# Nanobody variants against a FeS cluster biogenesis domain-containing protein

Target, a FeS cluster biogenesis domain-containing protein from Thermoactinomycetaceae (possibly one domain of it): MKISTEANEFLKKLMKKRNKSGIRIGYNESSTCGLSNFNLIFDHFKNGDYVKVKNGLTIYYRDDVASYLHRLYISFENGRLELRDIE

Starting nanobody, numbered sequentially along the chain: QVQLVESGGGLVQAGGSLRLSCAASGRTLSTYNVGWFRQAPGKEREIVGAIDASGSQTYYADSVRGRVTISRDYAQNTVYLQMNSLKPEDTAVYYCAATRDRGGTLVFRPNGDGYWGQGTQVTVSS

This is the structural model for those sequences.
């Protein structure tokens, strides 16, 4: 999992504004070719979560994401978050 | 094969301080990332903070930032959570968890390669 500096700062600001303790990463295998299979929401810890801490950002995810997480690149481009599957 | 025991909890007045300890037996924590978690009545368990195996990276949840410090004593095989300026909202059972360090990022897994303590109660009265 990689996060650009700009994306990291943007996510930290939004996490505070939405009063959430972290981000939750999901993965949907049914996404069409050429679109990211990853999704991101702001959330709190839930029982059964994996917890990853990276550059001051708390990340929650489940078993279905654990084997794909290394393929995720999060960047901030043209005023938007971009979630790339770098495989 | 690692057993974690939290201690140092108790009853304290608002504005007070406590130092929690997470002592390990069986193996040294020197190659483990350690996280502190808490669970208040009727709420989900939440991360409080974390320290990596080398002690070079720390994380603190926003709800406690500026009021807590995590430190390690490698000789005593213990990780501490120093909590200051305690508020009634800090009332919870506090747990430590240890996971193997894999590149200086704390990764907690609910099952597999992580260990949890049984918890210590912290109660902050107004």
């Amino acid at each position: 999992m990689k996060i650009s500096t700009e994306a990291n700062e943007f996510l930290k600001k939004l996490m505070k504004k939405r009063n959430k303790s972290g981000i939750r990463i999901g993965y949907n295998e049914s996404s069409t070719c050429g679109l990211s299979n990853f999704n991101l929401i702001f959330d709190h810890f839930k029982n059964g979560d994996y917890v990853k801490v990276k550059n001051g950002l708390t990340i929650y995810y489940r078993d279905d994401v654990a084997s794909y997480l290394h393929r995720l690149y999060i960047s901030f481009e043209n005023g938007r978050l971009e979630l790339r599957d770098i495989e | 094969q690692v057993q974690l025991v939290e201690s140092g909890g108790g009853l304290v007045q608002a504005g007070g301080s406590l130092r929690l300890s997470c002592a390990a037996s069986g193996r040294t924590l020197s190659t483990y990332n350690v996280g502190w978690f808490r669970q208040a009545p009727g709420k989900e368990r939440e991360i409080v903070g974390a320290i990596d195996a080398s002690g070079s990276q720390t994380y603190y949840a926003d709800s406690v930032r500026g009021r807590v410090t995590i430190s390690r004593d490698y000789a005593q095989n213990t990780v501490y959570l120093q909590m200051n300026s305690l508020k009634p909202e800090d009332t919870a059972v506090y747990y430590c968890a240890a996971t193997r360090d894999r590149g200086g990022t704390l990764v907690f897994r609910p099952n597999g390669d992580g260990y949890w303590g049984q918890g210590t109660q912290v109660t902050v009265s107004s």

All structures and outcomes here were computed, and none was measured in a laboratory.

## 1. Pro110Thr

Pro110Thr, in the nanobody's CDR3, was predicted to leave binding about the same. Threonine allows more backbone freedom than proline, but neither version had a reliable placement on the target. The starting design remained the reference.

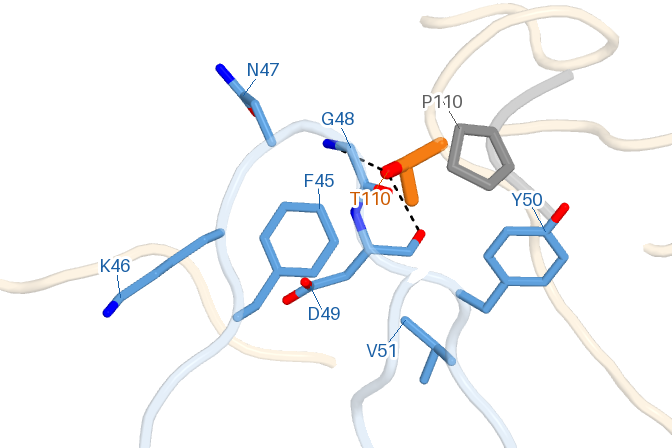
Pro110Thr near target Phe45 to Val51, with the old side chain gray, the new one orange and target residues blue. Each close-up shows one of several predicted models, with close polar atoms joined by dashes; the text counts only contacts that most of the models share.

## 2. Tyr59Phe

Tyr59Phe, in CDR2, made no appreciable difference to predicted binding and was not kept. With the complex uncertain before and after, the removal of the hydroxyl revealed little about its role.

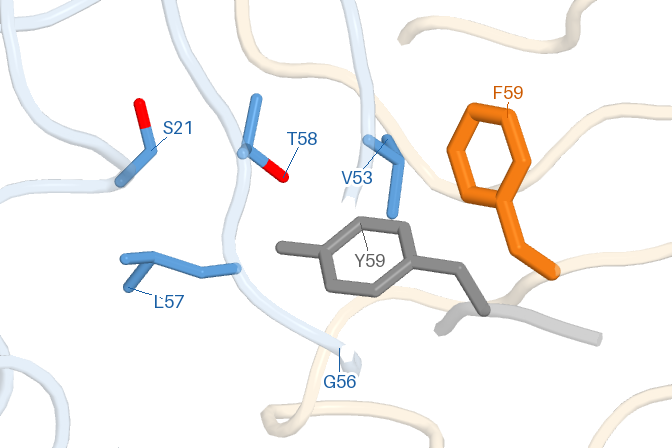
Tyr59Phe with target Ser21, Val53, Gly56, Leu57 and Thr58.

## 3. Thr31Gly

Predicted binding was essentially unchanged by Thr31Gly in CDR1. Removing the side chain left the docking unresolved, and the reference stayed as it was.

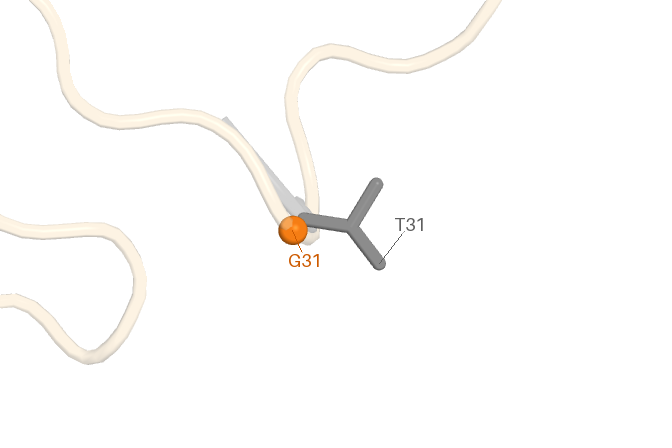
Thr31Gly, with the old binder laid onto the new pose and no target residue close enough to draw.

## 4. Leu106Tyr and Val107Tyr

Together, Leu106Tyr and Val107Tyr were predicted to weaken binding and were discarded. Two adjacent aliphatic residues in CDR3 became bulky aromatics, which may have been hard to accommodate. No dependable contacts were available to confirm this or to separate the changes.

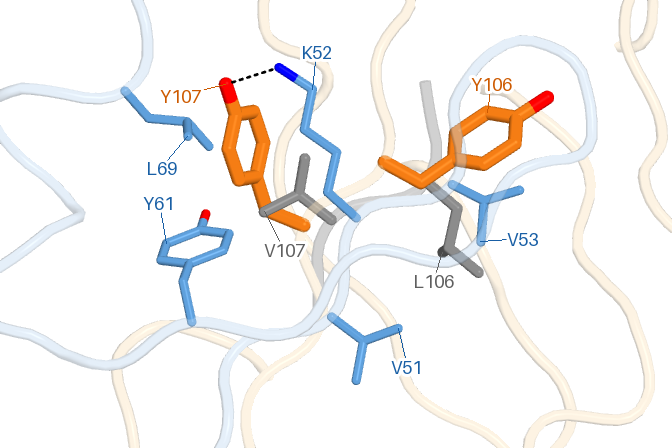
Leu106Tyr and Val107Tyr with target Val51, Lys52, Val53, Tyr61 and Leu69.

## 5. Phe108Asn

Phe108Asn, in CDR3, had little effect on predicted binding. The phenylalanine had no well-defined position against the target, and the smaller, polar asparagine only grazed target Tyr50. The change was not retained.

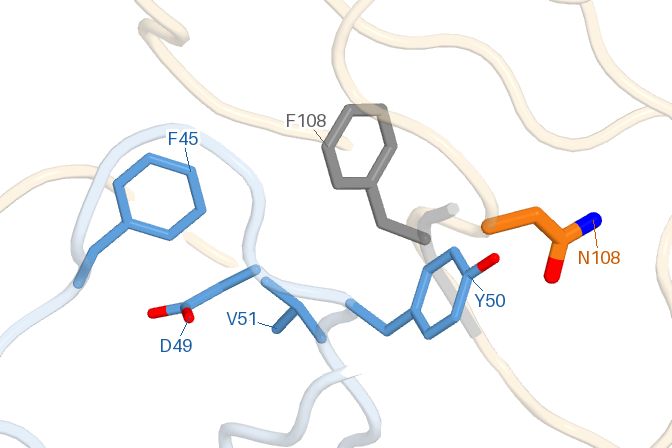
Phe108Asn with target Phe45, Asp49, Tyr50 and Val51.

## 6. Val107Thr

With Val107Thr, binding was predicted to stay much as before. Threonine keeps valine's branched shape while adding a hydroxyl, but neither gave a settled complex, and valine was kept.

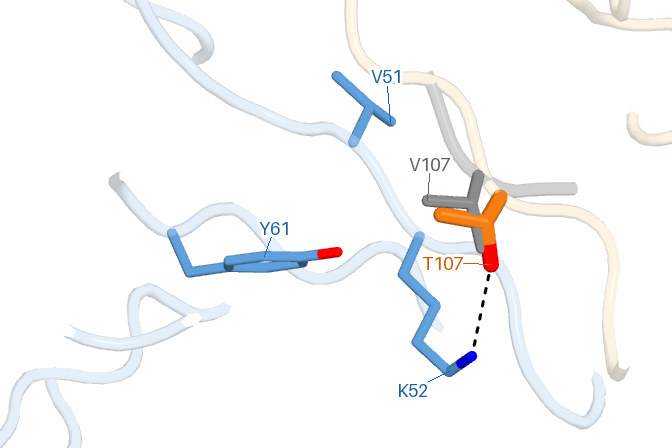
Val107Thr with target Val51, Lys52 and Tyr61.

## 7. Arg109Ile

Arg109Ile was predicted to weaken binding and was rejected. It replaced a long, flexible, positively charged CDR3 side chain with a shorter, branched hydrophobe. Both complexes were uncertain, so contacts could not explain the loss.

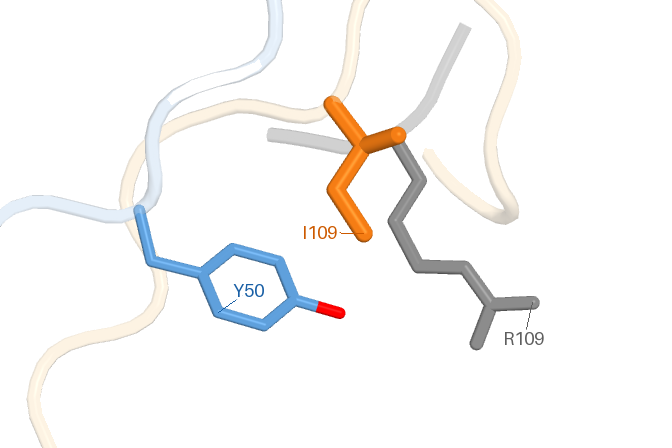
Arg109Ile near target Tyr50, with the old binder laid onto the new pose.

## 8. Leu106Val and Phe108Tyr

The combination of Leu106Val and Phe108Tyr was predicted to strengthen binding greatly, and this candidate became the reference. Where the docking had been unresolved, Tyr108 now lay against target Val51 and formed a main-chain hydrogen bond with it. Val106 only brushed target Val51, Lys52 and Tyr61.

Nearby, the nanobody's Val107 and Thr105 made main-chain hydrogen bonds to target Val51 and Val53, respectively. This suggested that CDR3 paired with the target strand much as neighbors in a β-sheet do. The candidate alone could not apportion credit between the two changes.

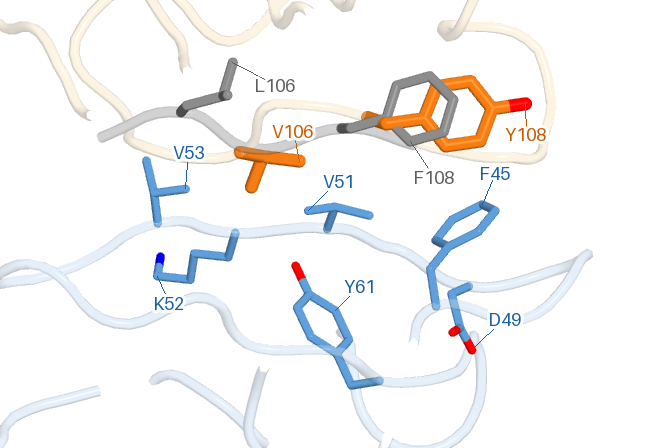
Leu106Val and Phe108Tyr with target Phe45, Asp49, Val51, Lys52, Val53 and Tyr61.

## 9. Asp101Ser and Tyr108Phe

Asp101Ser with Tyr108Phe, both in CDR3, was predicted to weaken binding sharply, and neither was kept. Residue 101 had no consistent target contact in either form. Phe108 lost the tyrosine's packing and main-chain bond with target Val51 and merely skimmed target Gly48 and Asp49.

The nanobody also shifted. Its Thr105 lost hydrogen bonds to target Lys52 and Val53, and its framework Glu44 left target His44. The pairing with the strand appeared to have come apart.

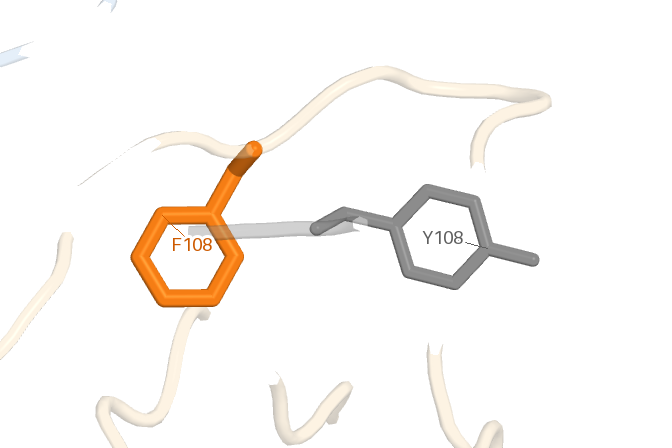
Tyr108Phe, with the old binder laid onto the new pose and no target residue close enough to draw.

## 10. Tyr59Phe and Val107Glu

A large weakening of binding was predicted for Tyr59Phe combined with Val107Glu. In the reference, Tyr59 rested against target Val53 and Gly56 and hydrogen-bonded to target Thr58. Val107 contacted target Val53 while bonding to the Val51 backbone.

The candidate had no reliable docking and was dropped. Removing the tyrosine hydroxyl and putting a charge beside hydrophobic Val53 were both plausible causes. The neutral result for Tyr59Phe in candidate 2 did not settle the matter, since that background lacked a defined interface.

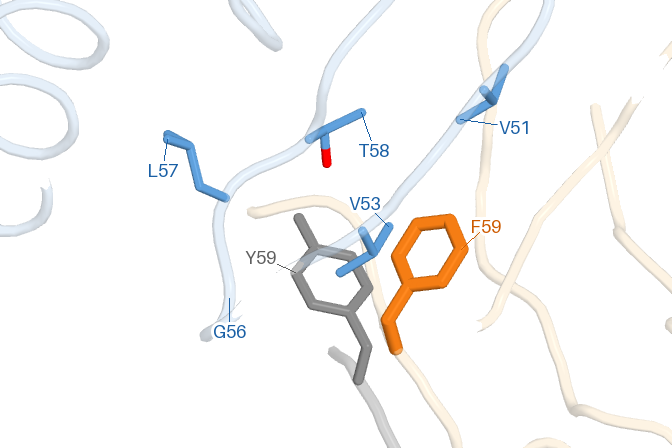
Tyr59Phe with target Val51, Val53, Gly56, Leu57 and Thr58.

## 11. Tyr108Phe

Tyr108Phe alone was predicted to weaken binding severely, so tyrosine stayed. The contacts with target Val51 gave way to an uncertain complex. Val106 was therefore insufficient for the gain in candidate 8, and the loss in candidate 9 did not require Asp101Ser.

The two residues differ only by a hydroxyl, yet the tyrosine's hydrogen bond to Val51 used its backbone. The contacts did not explain why the hydroxyl mattered so much.

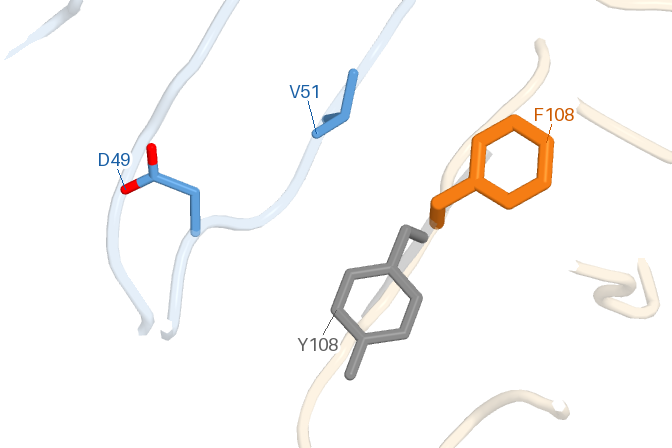
Tyr108Phe with target Asp49 and Val51.

## 12. Tyr108Trp and Asn111Phe

Pairing Tyr108Trp with Asn111Phe in CDR3 was predicted to weaken binding markedly. Tyr108 had been seated against target Val51, whereas Asn111 had only fringed target Tyr50 and Asp63. With both enlarged, no trustworthy placement remained, and the candidate was set aside. Tryptophan may have been a poor stand-in for tyrosine, although Phe111 could also have contributed.

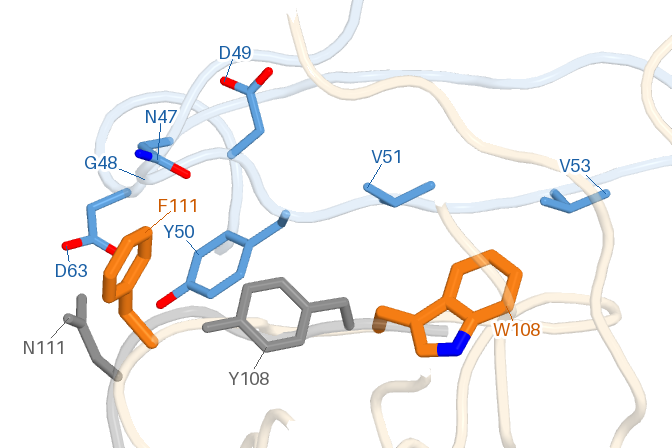
Tyr108Trp and Asn111Phe with target Asn47 to Val51, Val53 and Asp63.

## 13. Arg109Pro

Arg109Pro was predicted to weaken binding substantially and was not adopted. Arginine had lain against target Tyr50, while proline left the complex undefined. Isoleucine had also fared poorly here, suggesting that arginine's reach or charge suited the aromatic ring. Proline may additionally have distorted the backbone beside Tyr108.

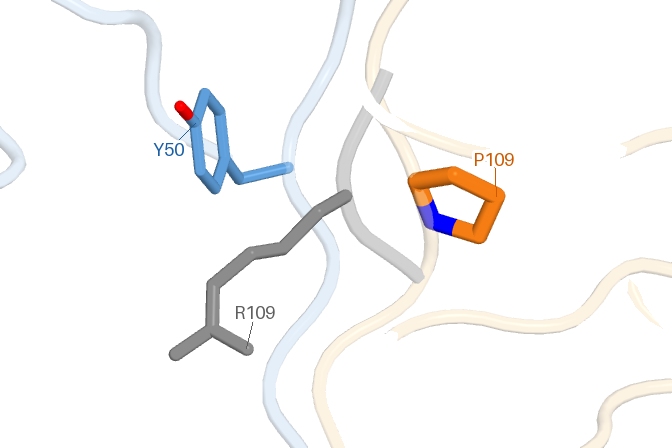
Arg109Pro with target Tyr50.

## 14. Thr105Gln and Tyr108Ile

For Thr105Gln together with Tyr108Ile, the prediction was much weaker binding. Thr105 had nestled against target Lys52 and hydrogen-bonded both to it and to the target Val53 backbone, while Tyr108 had engaged target Val51. The candidate lacked a credible docking and was rejected.

The longer glutamine may have been unable to reproduce threonine's short-range bonds, and isoleucine lacks tyrosine's ring and hydroxyl. Either change could have been responsible.

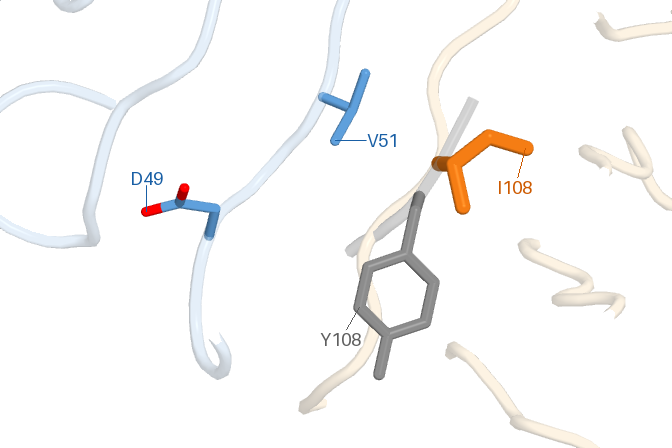
Tyr108Ile with target Asp49 and Val51.

## 15. Ser30Arg

Ser30Arg, in CDR1, left predicted binding about level and was not carried forward. Neither residue made lasting contact with the target. Elsewhere, the nanobody's Thr105 gained packing against target Val53 and its Val107 against target Val51, without evident benefit.

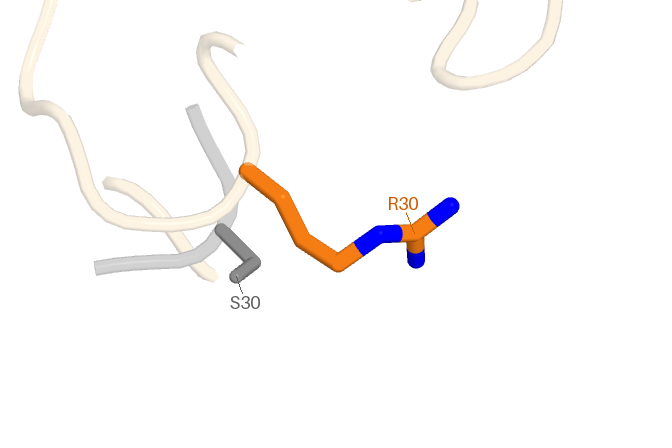
Ser30Arg, with no target residue close enough to draw.

## 16. Asp52Leu

Asp52Leu, in CDR2, was predicted to strengthen binding, and this candidate became the reference. The aspartate had made no consistent target contact, whereas leucine lightly touched target Val53. Replacing a charge with a hydrophobic side chain may have suited the surroundings of that valine.

The nanobody's Thr105 and Val107 also gained packing against target Val53 and Val51, respectively. Those contacts had appeared in candidate 15 with no improvement, so they were unlikely to explain the gain alone.

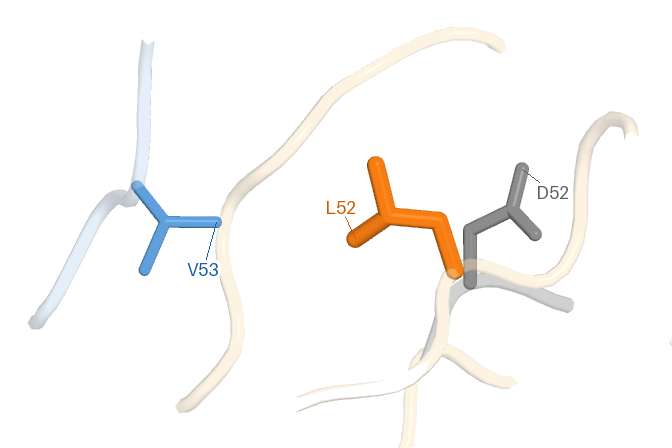
Asp52Leu with target Val53.

## 17. Arg109Pro

Introduced into the reference carrying Leu52, Arg109Pro was predicted to weaken binding greatly. As in candidate 13, arginine's contact with target Tyr50 was lost along with any reliable docking. Leu52 did not compensate, and arginine was retained.

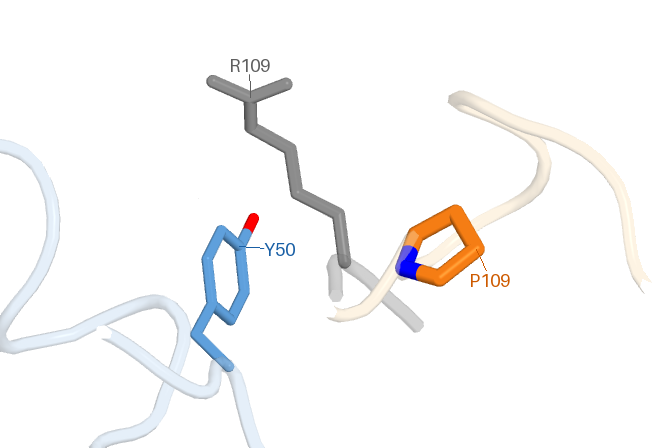
Arg109Pro with target Tyr50.

## Final design and target preferences

The best design was candidate 16, carrying Asp52Leu, Leu106Val and Phe108Tyr. It had a confidently modelled interface and was predicted to bind far more strongly than the starting nanobody.

Final sequence: QVQLVESGGGLVQAGGSLRLSCAASGRTLSTYNVGWFRQAPGKEREIVGAILASGSQTYYADSVRGRVTISRDYAQNTVYLQMNSLKPEDTAVYYCAATRDRGGTVVYRPNGDGYWGQGTQVTVSS

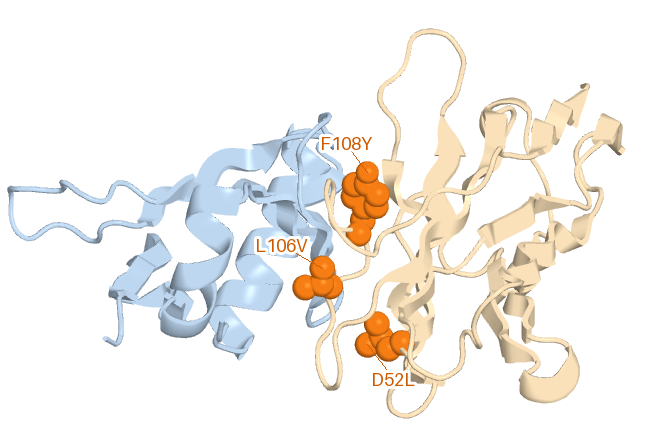
The final complex, with the target pale blue, the nanobody pale orange and side chains that differ from the start shown as orange spheres.

The predictions favored a CDR3 running along the target strand from Tyr50 to Val53, held by main-chain hydrogen bonds from binder residues 105, 107 and 108. The clearest side-chain preferences were tyrosine at 108, against target Phe45 and Val51, and arginine at 109, against target Tyr50. Small, polar Thr105 bonded to target Lys52 and Val53, hydrophobic Val107 covered target Val51 and Val53, and Pro110 lay over target Gly48 to Tyr50. Val106 accompanied the largest gain but was never shown to be necessary.

In CDR2, the predictions favored leucine over aspartate at 52, while Tyr59 supplied a ring against target Val53, Gly56 and Leu57 and a hydrogen bond to target Thr58. The framework completed the surface, with binder Phe37, Glu44, Arg45 and Ile47 meeting target Val51, His44, Phe45 and Thr58, respectively. These framework positions were not varied, and the two changes tried in CDR1 made no predicted difference.

The predictions argued most directly against phenylalanine at 108 and proline or isoleucine at 109. They also disfavored Phe59 with Glu107, Gln105 with Ile108, Trp108 with Phe111, and tyrosines at both 106 and 107, though only as pairs. Overall, they favored preserving the backbone pairing, with Tyr108 and Arg109 in place and nonpolar surfaces covering the target's Val51 and Val53.